Binding a DUF3489 domain with a nanobody

This site mixes grease with charge. Leucines on the target's helices and loops lie among lysines, an arginine and an aspartate, so a binder must cover nonpolar surface without stranding charged groups away from water. The target was a DUF3489 domain-containing protein from Alphaproteobacteria, and the binder a nanobody. All structures and effects on binding here are a model's predictions, presumably reasonable but not measured.

Target: MKKPISKAKRLSKKDQLLGMLRRKNGASIAEMMKATGWQEHTVRGFLSATIRKKLGLNLCSDEATGSKRRYHVA

Starting nanobody: QVQLVESGGGLVQAGDSLRVSCAGSGFDFFYYIMGWFRQAPGKEREFVASIFSFIYTDYADSVRGRFTISRDNAESMMYLQMNSLKPEDTAVYYCAARRVGRGSNSLRGNPDYWGQGTQVTVSS

Structure prediction before any mutation:
Amino acid sequence: MKKPISKAKRLSKKDQLLGMLRRKNGASIAEMMKATGWQEHTVRGFLSATIRKKLGLNLCSDEATGSKRRYHVA
Amino acid sequence: QVQLVESGGGLVQAGDSLRVSCAGSGFDFFYYIMGWFRQAPGKEREFVASIFSFIYTDYADSVRGRFTISRDNAESMMYLQMNSLKPEDTAVYYCAARRVGRGSNSLRGNPDYWGQGTQVTVSS
């Protein structure tokens, strides 16, 4: 079985985002857009439809506003 | 139509390593906790290891430090690397899966799906 060149390149965009959300400091929308190449609405749709609804995970955010707000999964 | 098929079992000597594999079909691995159970003759099936995403792993105490679970969602494969094998690791190893977000998010309880098993035999 062929090993992947790097773990980041082998991970699907969904897997990469879930990993970012599980980090202690989470991630901002801009960071998630940069990591995936997704538009903002696609990232926000993923957070609401996939993370919160389909996976049933507890999506939280800090008190920062706008582009500085950081999201994480508790 | 979830299907799980194990492979890679065999006969090895104590101290050897072995890797068993589980091929999945009929579902998207992203939404599932995947893992391994094993059953030795005359004993109950017991939890071995589980993985959700690439970083949320869980291991039974008896295998922690010797076994490593991993997965490749692009190829719908899950693996168990078993190092420093002991005769007491002899068992049929079963691939198992449970959908996240439908109650308990732990594989230790009641997996939804099982494979047919692959025999691992460790001789002294």
């Amino acid at each position: 079985m062929k090993k992947p060149i790097s773990k980041a390149k082998r991970l699907s965009k969904k897997d990469q985002l879930l990993g970012m959300l599980r980090r202690k400091n989470g991630a901002s929308i801009a960071e998630m857009m940069k990591a995936t190449g997704w538009q903002e609405h696609t990232v926000r749709g993923f957070l609401s439809a996939t993370i919160r609804k389909k996976l049933g995970l507890n999506l939280c955010s800090d008190e920062a506003t706008g582009s500085k707000r950081r999201y994480h999964v508790a | 139509q979830v299907q799980l098929v194990e492979s890679g079992g065999g006969l090895v000597q104590a101290g050897d390593s072995l890797r068993v594999s589980c091929a999945g079909s009929g579902f998207d691995f992203f939404y599932y906790i995947m893992g391994w159970f094993r059953q030795a003759p005359g004993k109950e099936r017991e939890f071995v290891a589980s993985i959700f995403s690439f970083i949320y792993t869980d291991y039974a105490d008896s295998v922690r430090g010797r076994f490593t679970i991993s997965r490749d969602n692009a190829e719908s494969m899950m693996y168990l690397q078993m190092n420093s094998l002991k005769p007491e690791d002899t068992a049929v190893y079963y691939c198992a899966a449970r959908r996240v977000g439908r109650g308990s998010n732990s594989l230790r309880g009641n997996p939804d799906y099982w494979g047919q098993g692959t025999q691992v035999t460790v001789s002294s």

Numbering runs sequentially along each chain, not by an antibody scheme. Every edit was made in the binder, on the best design so far, called the working design.

At the start, the binder's CDR1 loop supplied Asp28, Phe30 and Tyr31, around target Lys14, Thr50 and Leu55. CDR2 supplied Phe52, Phe54 and Tyr56, against target Leu18, Leu11 and Arg22 respectively. Val100 in CDR3 met target Leu55, and framework Asn73 hydrogen-bonded to target Asp15.

1. Relative to the starting design, F30R was predicted to strongly disfavor complex formation. Phe30 had nestled among target Lys14, Asp15, Leu18, Phe46, Thr50 and Leu55, whereas the arginine variant could not be placed reliably. A positive charge probably suited neither the nonpolar surface nor the nearby lysine.

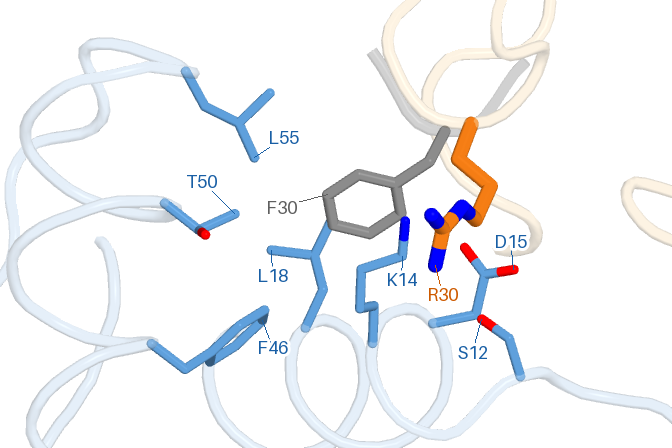
F30R is overlaid on the earlier pose near target Lys14, Leu18, Phe46 and Leu55, with the old side chain gray, the new one orange and target residues blue. Throughout, dashed lines are the polar contacts of just the one model drawn; a bond that most other predictions lack is treated as absent in the text.

2. F30L was likely a large setback. Leucine kept the position nonpolar, yet the model found no convincing complex. Hydrophobicity alone was apparently insufficient, and the reach or flat face of a ring may have mattered.

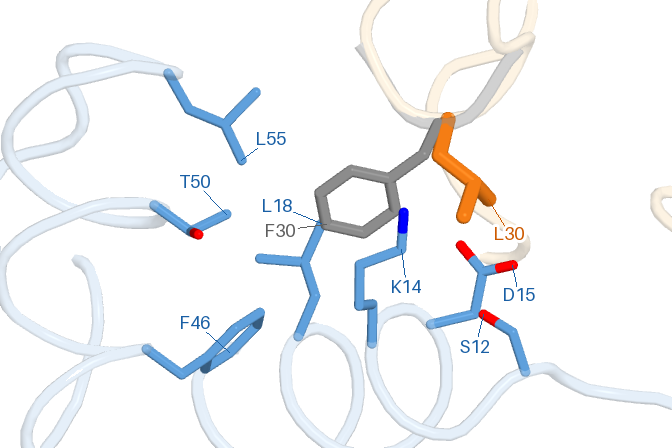
F30L is overlaid on the earlier pose near target Leu18, Phe46 and Leu55.

3. The predicted verdict on F30Y with Y31H was greatly reduced binding. Tyr31 had rested against target Thr50, Lys54 and Leu55, and histidine offered a smaller, more polar ring. With both residues changed and no dependable structure, the blame could not be divided.

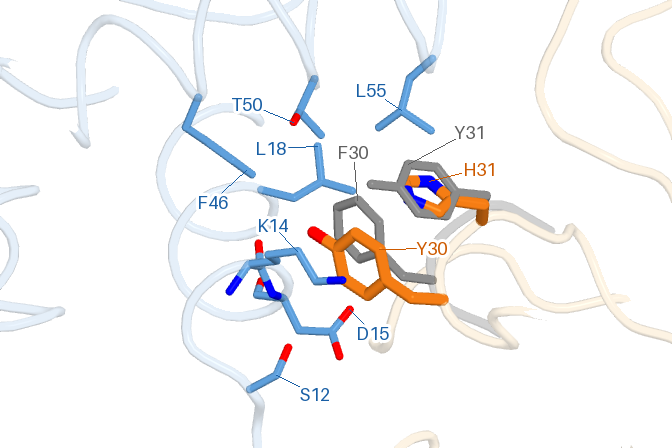
F30Y and Y31H are overlaid on the earlier pose near target Lys14, Phe46, Thr50 and Leu55.

4. D28S appeared in the model to disfavor complex formation. Asp28 had formed a salt bridge with target Lys14, which neutral serine cannot do, and the binder's placement became uncertain. The negative charge probably helped this arrangement.

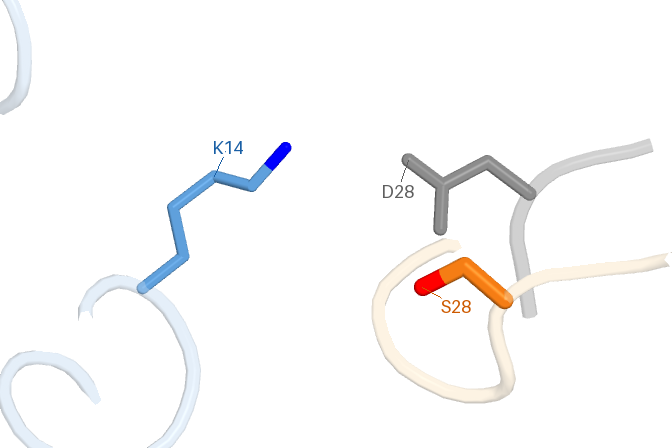
D28S is shown beside target Lys14.

5. D28S with Y31L was likely a major setback, and no trustworthy complex emerged. Because it fared worse than D28S alone, losing the Tyr31 ring from target Thr50, Lys54 and Leu55 probably carried a cost of its own.

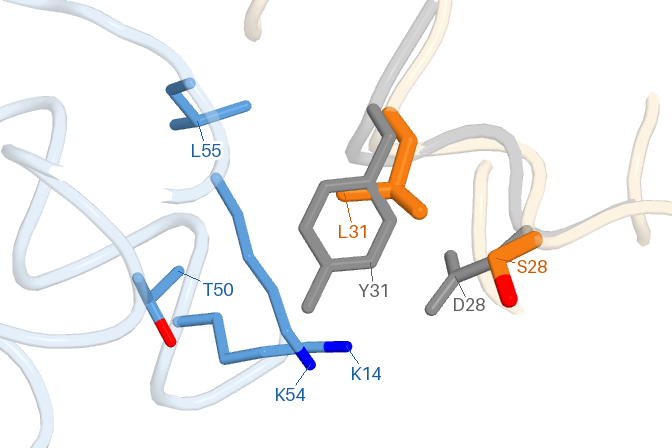
D28S and Y31L are overlaid on the earlier pose near target Lys14, Thr50, Lys54 and Leu55.

6. For F54I with I55Y, in CDR2, the predicted verdict was improved binding. Ile54 kept the contacts with target Leu11 and Asp15. Ile55 had only grazed target Arg22, but Tyr55 lay along Leu18, Gly19 and Arg22 and hydrogen-bonded to the backbone of Asp15 and Gly19. Glycine leaves a helix surface open, which plausibly made room for the ring. Binder Phe52 moved from target Leu18 to Leu57, and binder Tyr31 lost target Leu55. Both edits entered the working design.

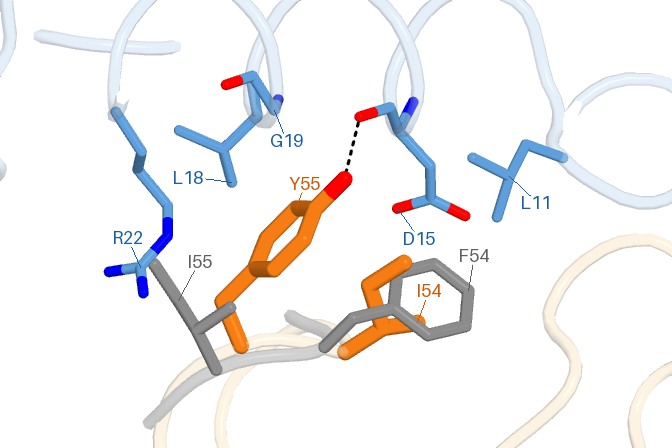
F54I and I55Y are shown near target Leu11, Asp15, Gly19 and Arg22, with the old binder overlaid on the new pose.

7. Relative to this working design, F30V with Y55T was predicted to sharply disfavor complex formation. Short, branched side chains replaced the rings against target Phe46 and Gly19, and the model could not settle on a complex. Either loss could have been responsible.

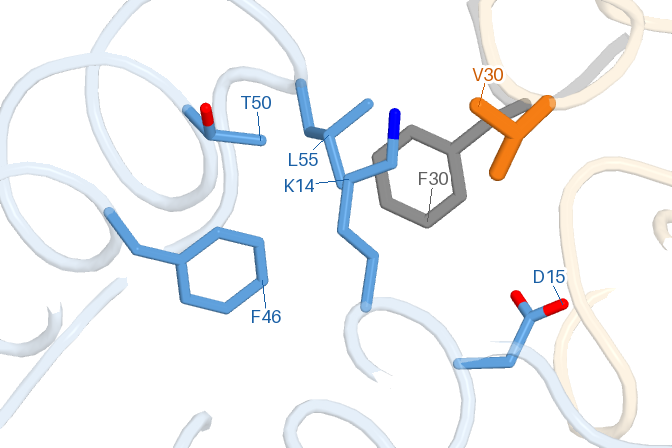
F30V is overlaid on the earlier pose near target Lys14, Phe46 and Leu55.

8. F30L with F52E was likely a severe setback, with no reliable placement. Phe52 had covered target Leu55 and Leu57, poor partners for a carboxylate. However, F30L had already fared badly alone, so the glutamate's share was unknown.

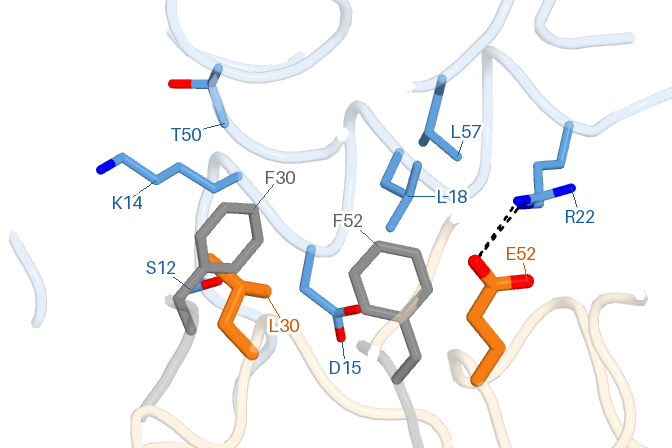
F30L and F52E are shown near target Lys14, Leu18, Arg22 and Leu57.

9. The predicted verdict on Y55I was reduced binding. Isoleucine kept only target Arg22, giving up the backbone hydrogen bonds and the contacts with Leu18 and Gly19, while binder Ile54 lost target Asp15. This reversal isolated the value of Tyr55, which probably came from its ring and hydroxyl together.

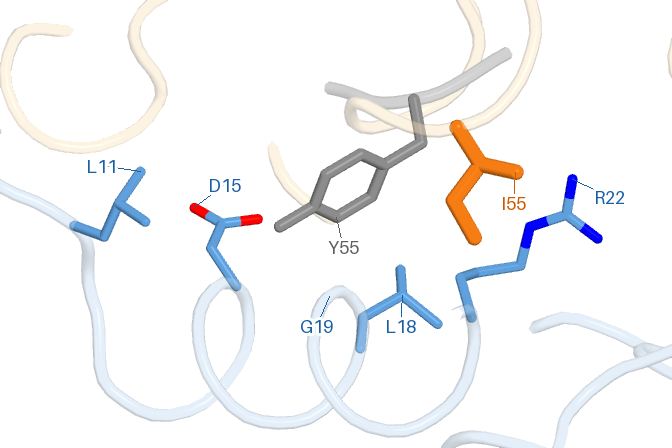
Y55I is shown near target Asp15, Leu18, Gly19 and Arg22.

10. I54L with Y56L seemed, in the prediction, to disfavor complex formation. Leu54 kept target Leu11 but lost Asp15, and Leu56 touched target Arg22 without tyrosine's hydrogen bond. Binder Tyr55 lost target Leu18 and its bond to the Asp15 backbone. New contacts, from binder Phe30 and Ser53 to target Leu18 and from Tyr31 to target Leu55, apparently did not compensate.

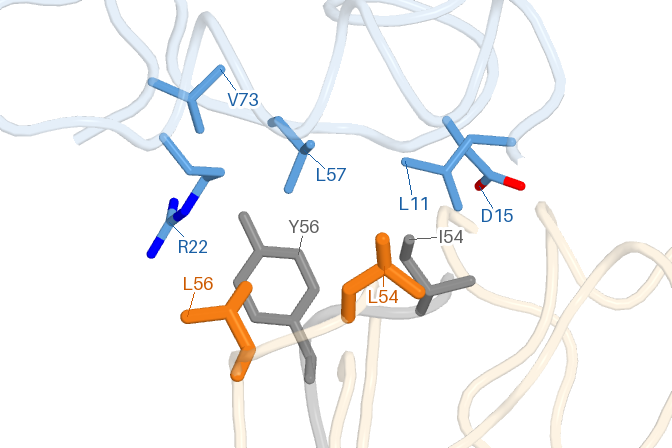
I54L and Y56L are shown near target Leu11, Asp15 and Arg22.

11. V100A, in CDR3, was likely an improvement. Alanine touched target Leu55 just as valine had, so the contacts did not explain the gain, though a smaller side chain may have fitted more easily. Ala100 joined the working design.

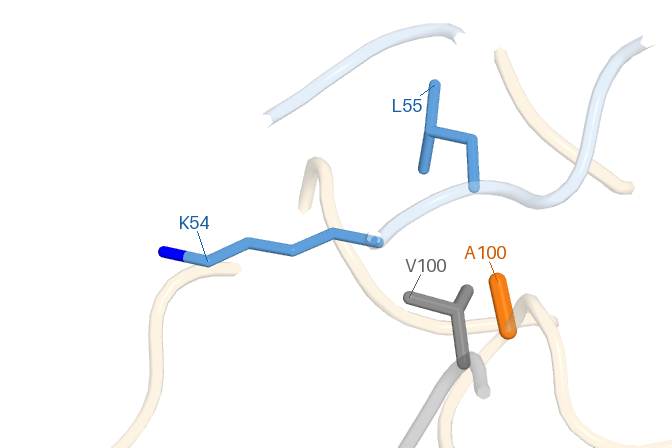
V100A is shown beside target Lys54 and Leu55.

12. For S53H with G101Q, the predicted verdict was much weaker binding. Ser53 had merely brushed target Leu18, whereas His53 pressed against it and hydrogen-bonded to Asp15. Position 101 remained marginal, near target Leu55 and Gly56. The binder shifted: its Tyr56 gained target Leu57, but Tyr31 lost target Thr50, Ile54 lost target Asp15, and Tyr55 lost its bond to that residue's backbone. Added bulk may have bought a new hydrogen bond at the expense of the overall fit.

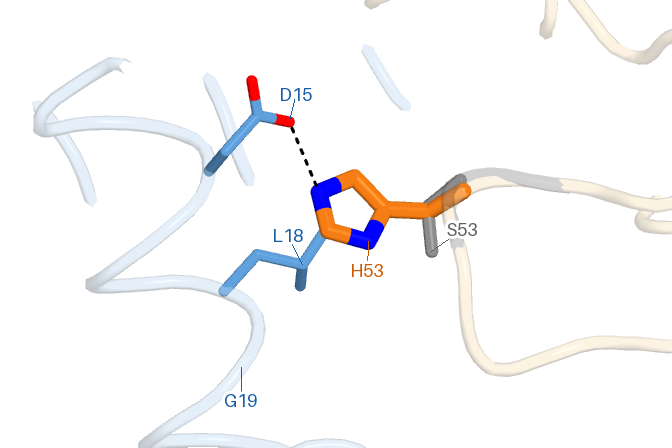
S53H is shown near target Asp15, Leu18 and Gly19, with the old binder overlaid on the new pose.

13. D28Y with I54R was predicted to heavily disfavor complex formation, and no credible structure resulted. The pair removed the acidic partner of target Lys14 and put a positive charge where Ile54 had met target Leu11 and Asp15. Either change might have clashed with this lysine-rich region.

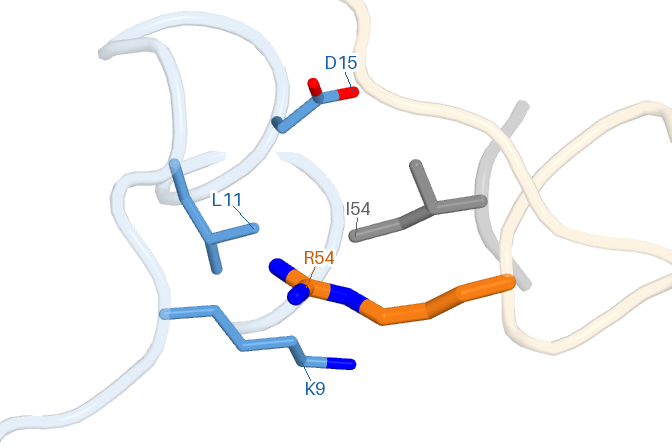
I54R is overlaid on the earlier pose near target Lys9, Leu11 and Asp15.

14. F30L with I54Y was likely a large setback, leaving the binding geometry unresolved. Losing the ring against target Phe46 could have sufficed, so little was learned about tyrosine beside target Leu11.

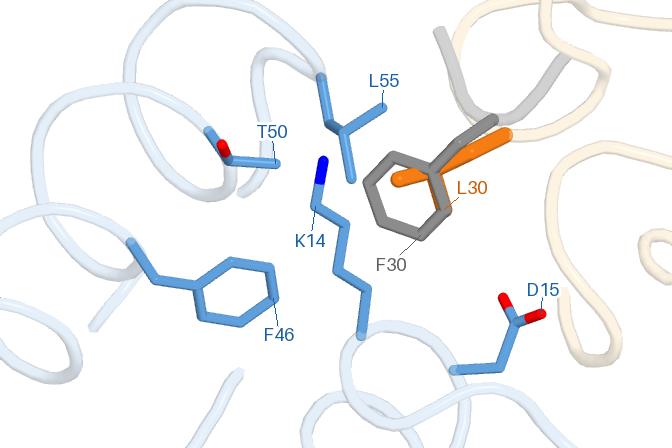
F30L is shown near target Lys14, Phe46 and Leu55.

15. The predicted verdict on F52L with A100Q was sharply reduced binding, without a dependable complex. Both original residues had touched target Leu55. Shrinking one and making the other longer and polar may have spoiled that nonpolar contact.

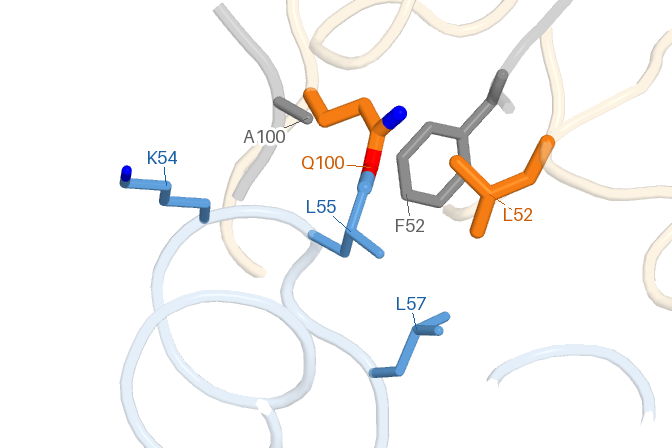
F52L and A100Q are shown near target Lys54, Leu55 and Leu57.

16. Relative to the working design, F30Y with R98K was predicted to favor complex formation. Tyr30 kept target Lys14 and Leu55 but left Asp15, Phe46 and Thr50. Position 98, in CDR3, had no persistent target contact before or after. The salt bridge from binder Asp28 disappeared, while Tyr31 gained a hydrogen bond to target Lys14, Tyr56 reached target Leu57, and Asn105 hydrogen-bonded to the target's Leu55 backbone. These gains may have outweighed the losses, though neither edit could be credited alone. Both were carried forward. F30Y had fared badly in design 3, so its context evidently mattered.

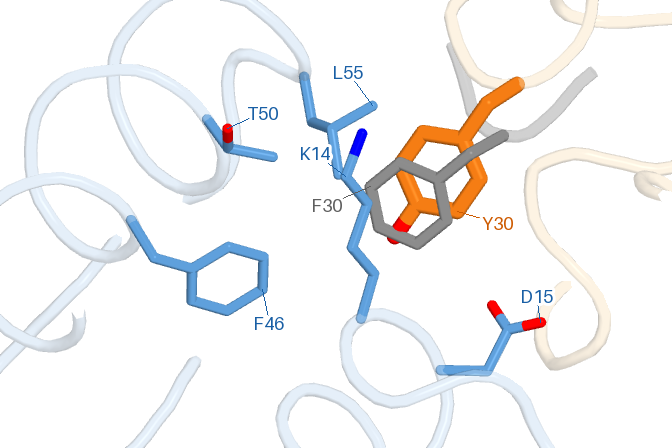
F30Y is shown near target Lys14, Asp15, Phe46, Thr50 and Leu55.

17. Y31H with Y56S was likely a major setback, and the binder's position became uncertain. Tyr31 had hydrogen-bonded to target Lys14 and leaned on Lys54, while Tyr56 had bonded to target Arg22 and covered Leu57. The shorter replacements probably could not span the same distances.

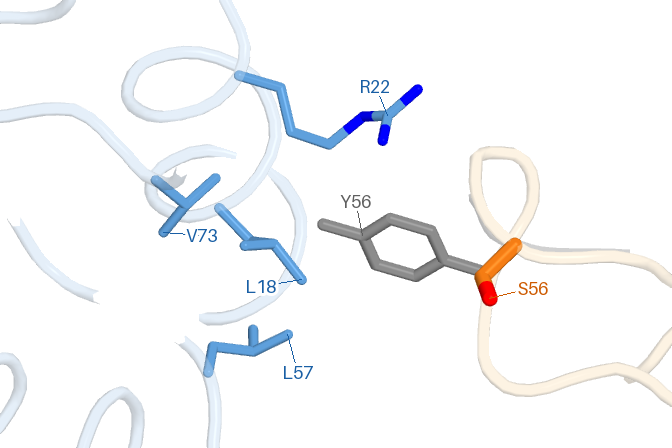
Y56S is overlaid on the earlier pose near target Leu18, Arg22, Leu57 and Val73.

18. For Y56F with N105Q, the predicted verdict was greatly reduced binding, with no convincing complex. Phenylalanine lacked the hydroxyl that had engaged target Arg22, and glutamine lengthened the side chain at the target's Leu55 backbone. Small edits may thus have disturbed both hydrogen bonds.

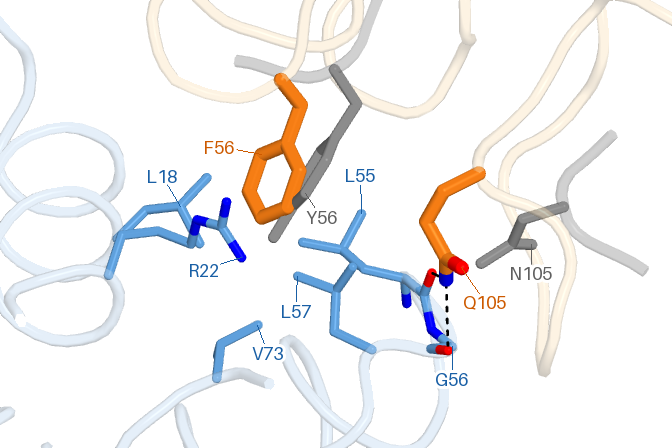
Y56F and N105Q are shown near target Arg22, Leu55, Gly56 and Leu57.

19. F52L with Y56F appeared in the model to disfavor complex formation. Leu52 kept target Leu57 but lost Leu55. Phe56 touched target Leu18, Arg22, Leu57 and Val73, without the hydrogen bond to Arg22. Binder Ile54 also lost target Asp15, and Tyr55 lost its bond to that backbone. Broader nonpolar contact apparently did not repay these losses.

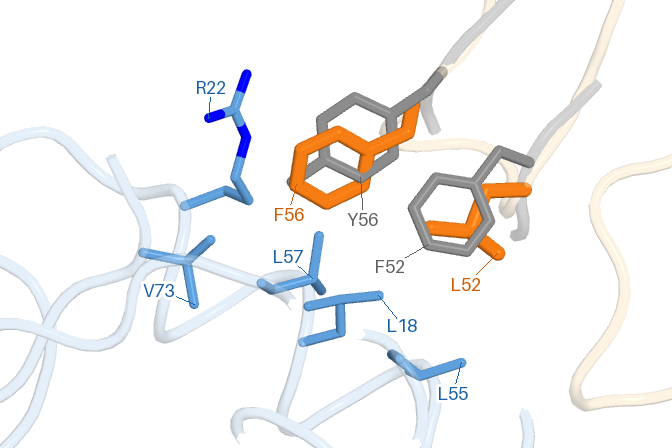
F52L and Y56F are shown near target Leu18, Arg22, Leu55, Leu57 and Val73.

The best overall was design 16, carrying F30Y, F54I, I55Y, R98K and V100A. It was predicted to bind far better than the start, with moderate confidence in its interface, which also included a salt bridge from framework Asp72 to target Lys9.

Final nanobody: QVQLVESGGGLVQAGDSLRVSCAGSGFDFYYYIMGWFRQAPGKEREFVASIFSIYYTDYADSVRGRFTISRDNAESMMYLQMNSLKPEDTAVYYCAAKRAGRGSNSLRGNPDYWGQGTQVTVSS

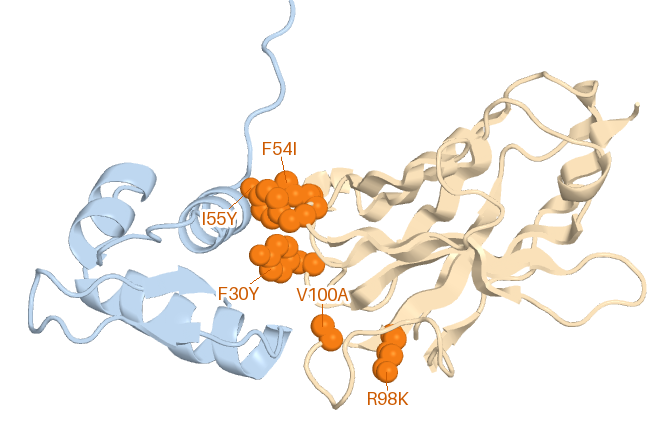
The final complex is shown with the target pale blue, the binder pale orange and side chains that differ from the start as orange spheres.

The predictions favored aromatic residues that covered nonpolar surface, often while making a hydrogen bond. The clearest cases were binder Tyr55, against the target helix from Asp15 to Arg22, and a ring at binder position 30, near target Lys14 and Leu55. Evidence from paired edits also supported Tyr31 at target Lys14, Tyr56 at target Arg22, and Phe52 over target Leu55 and Leu57. Around these rings, the favored design had Ile54 against target Asp15, a small Ala100 against target Leu55, and Asn105 bonded to that leucine's backbone. Asp28 was preferred to serine, although its salt bridge did not persist.

The predictions argued against arginine or leucine at binder position 30 and isoleucine at 55. Less directly, they discouraged shrinking the other rings, removing the Tyr56 hydroxyl, adding charge at 52 or 54, and adding bulk at 53, 100 or 101.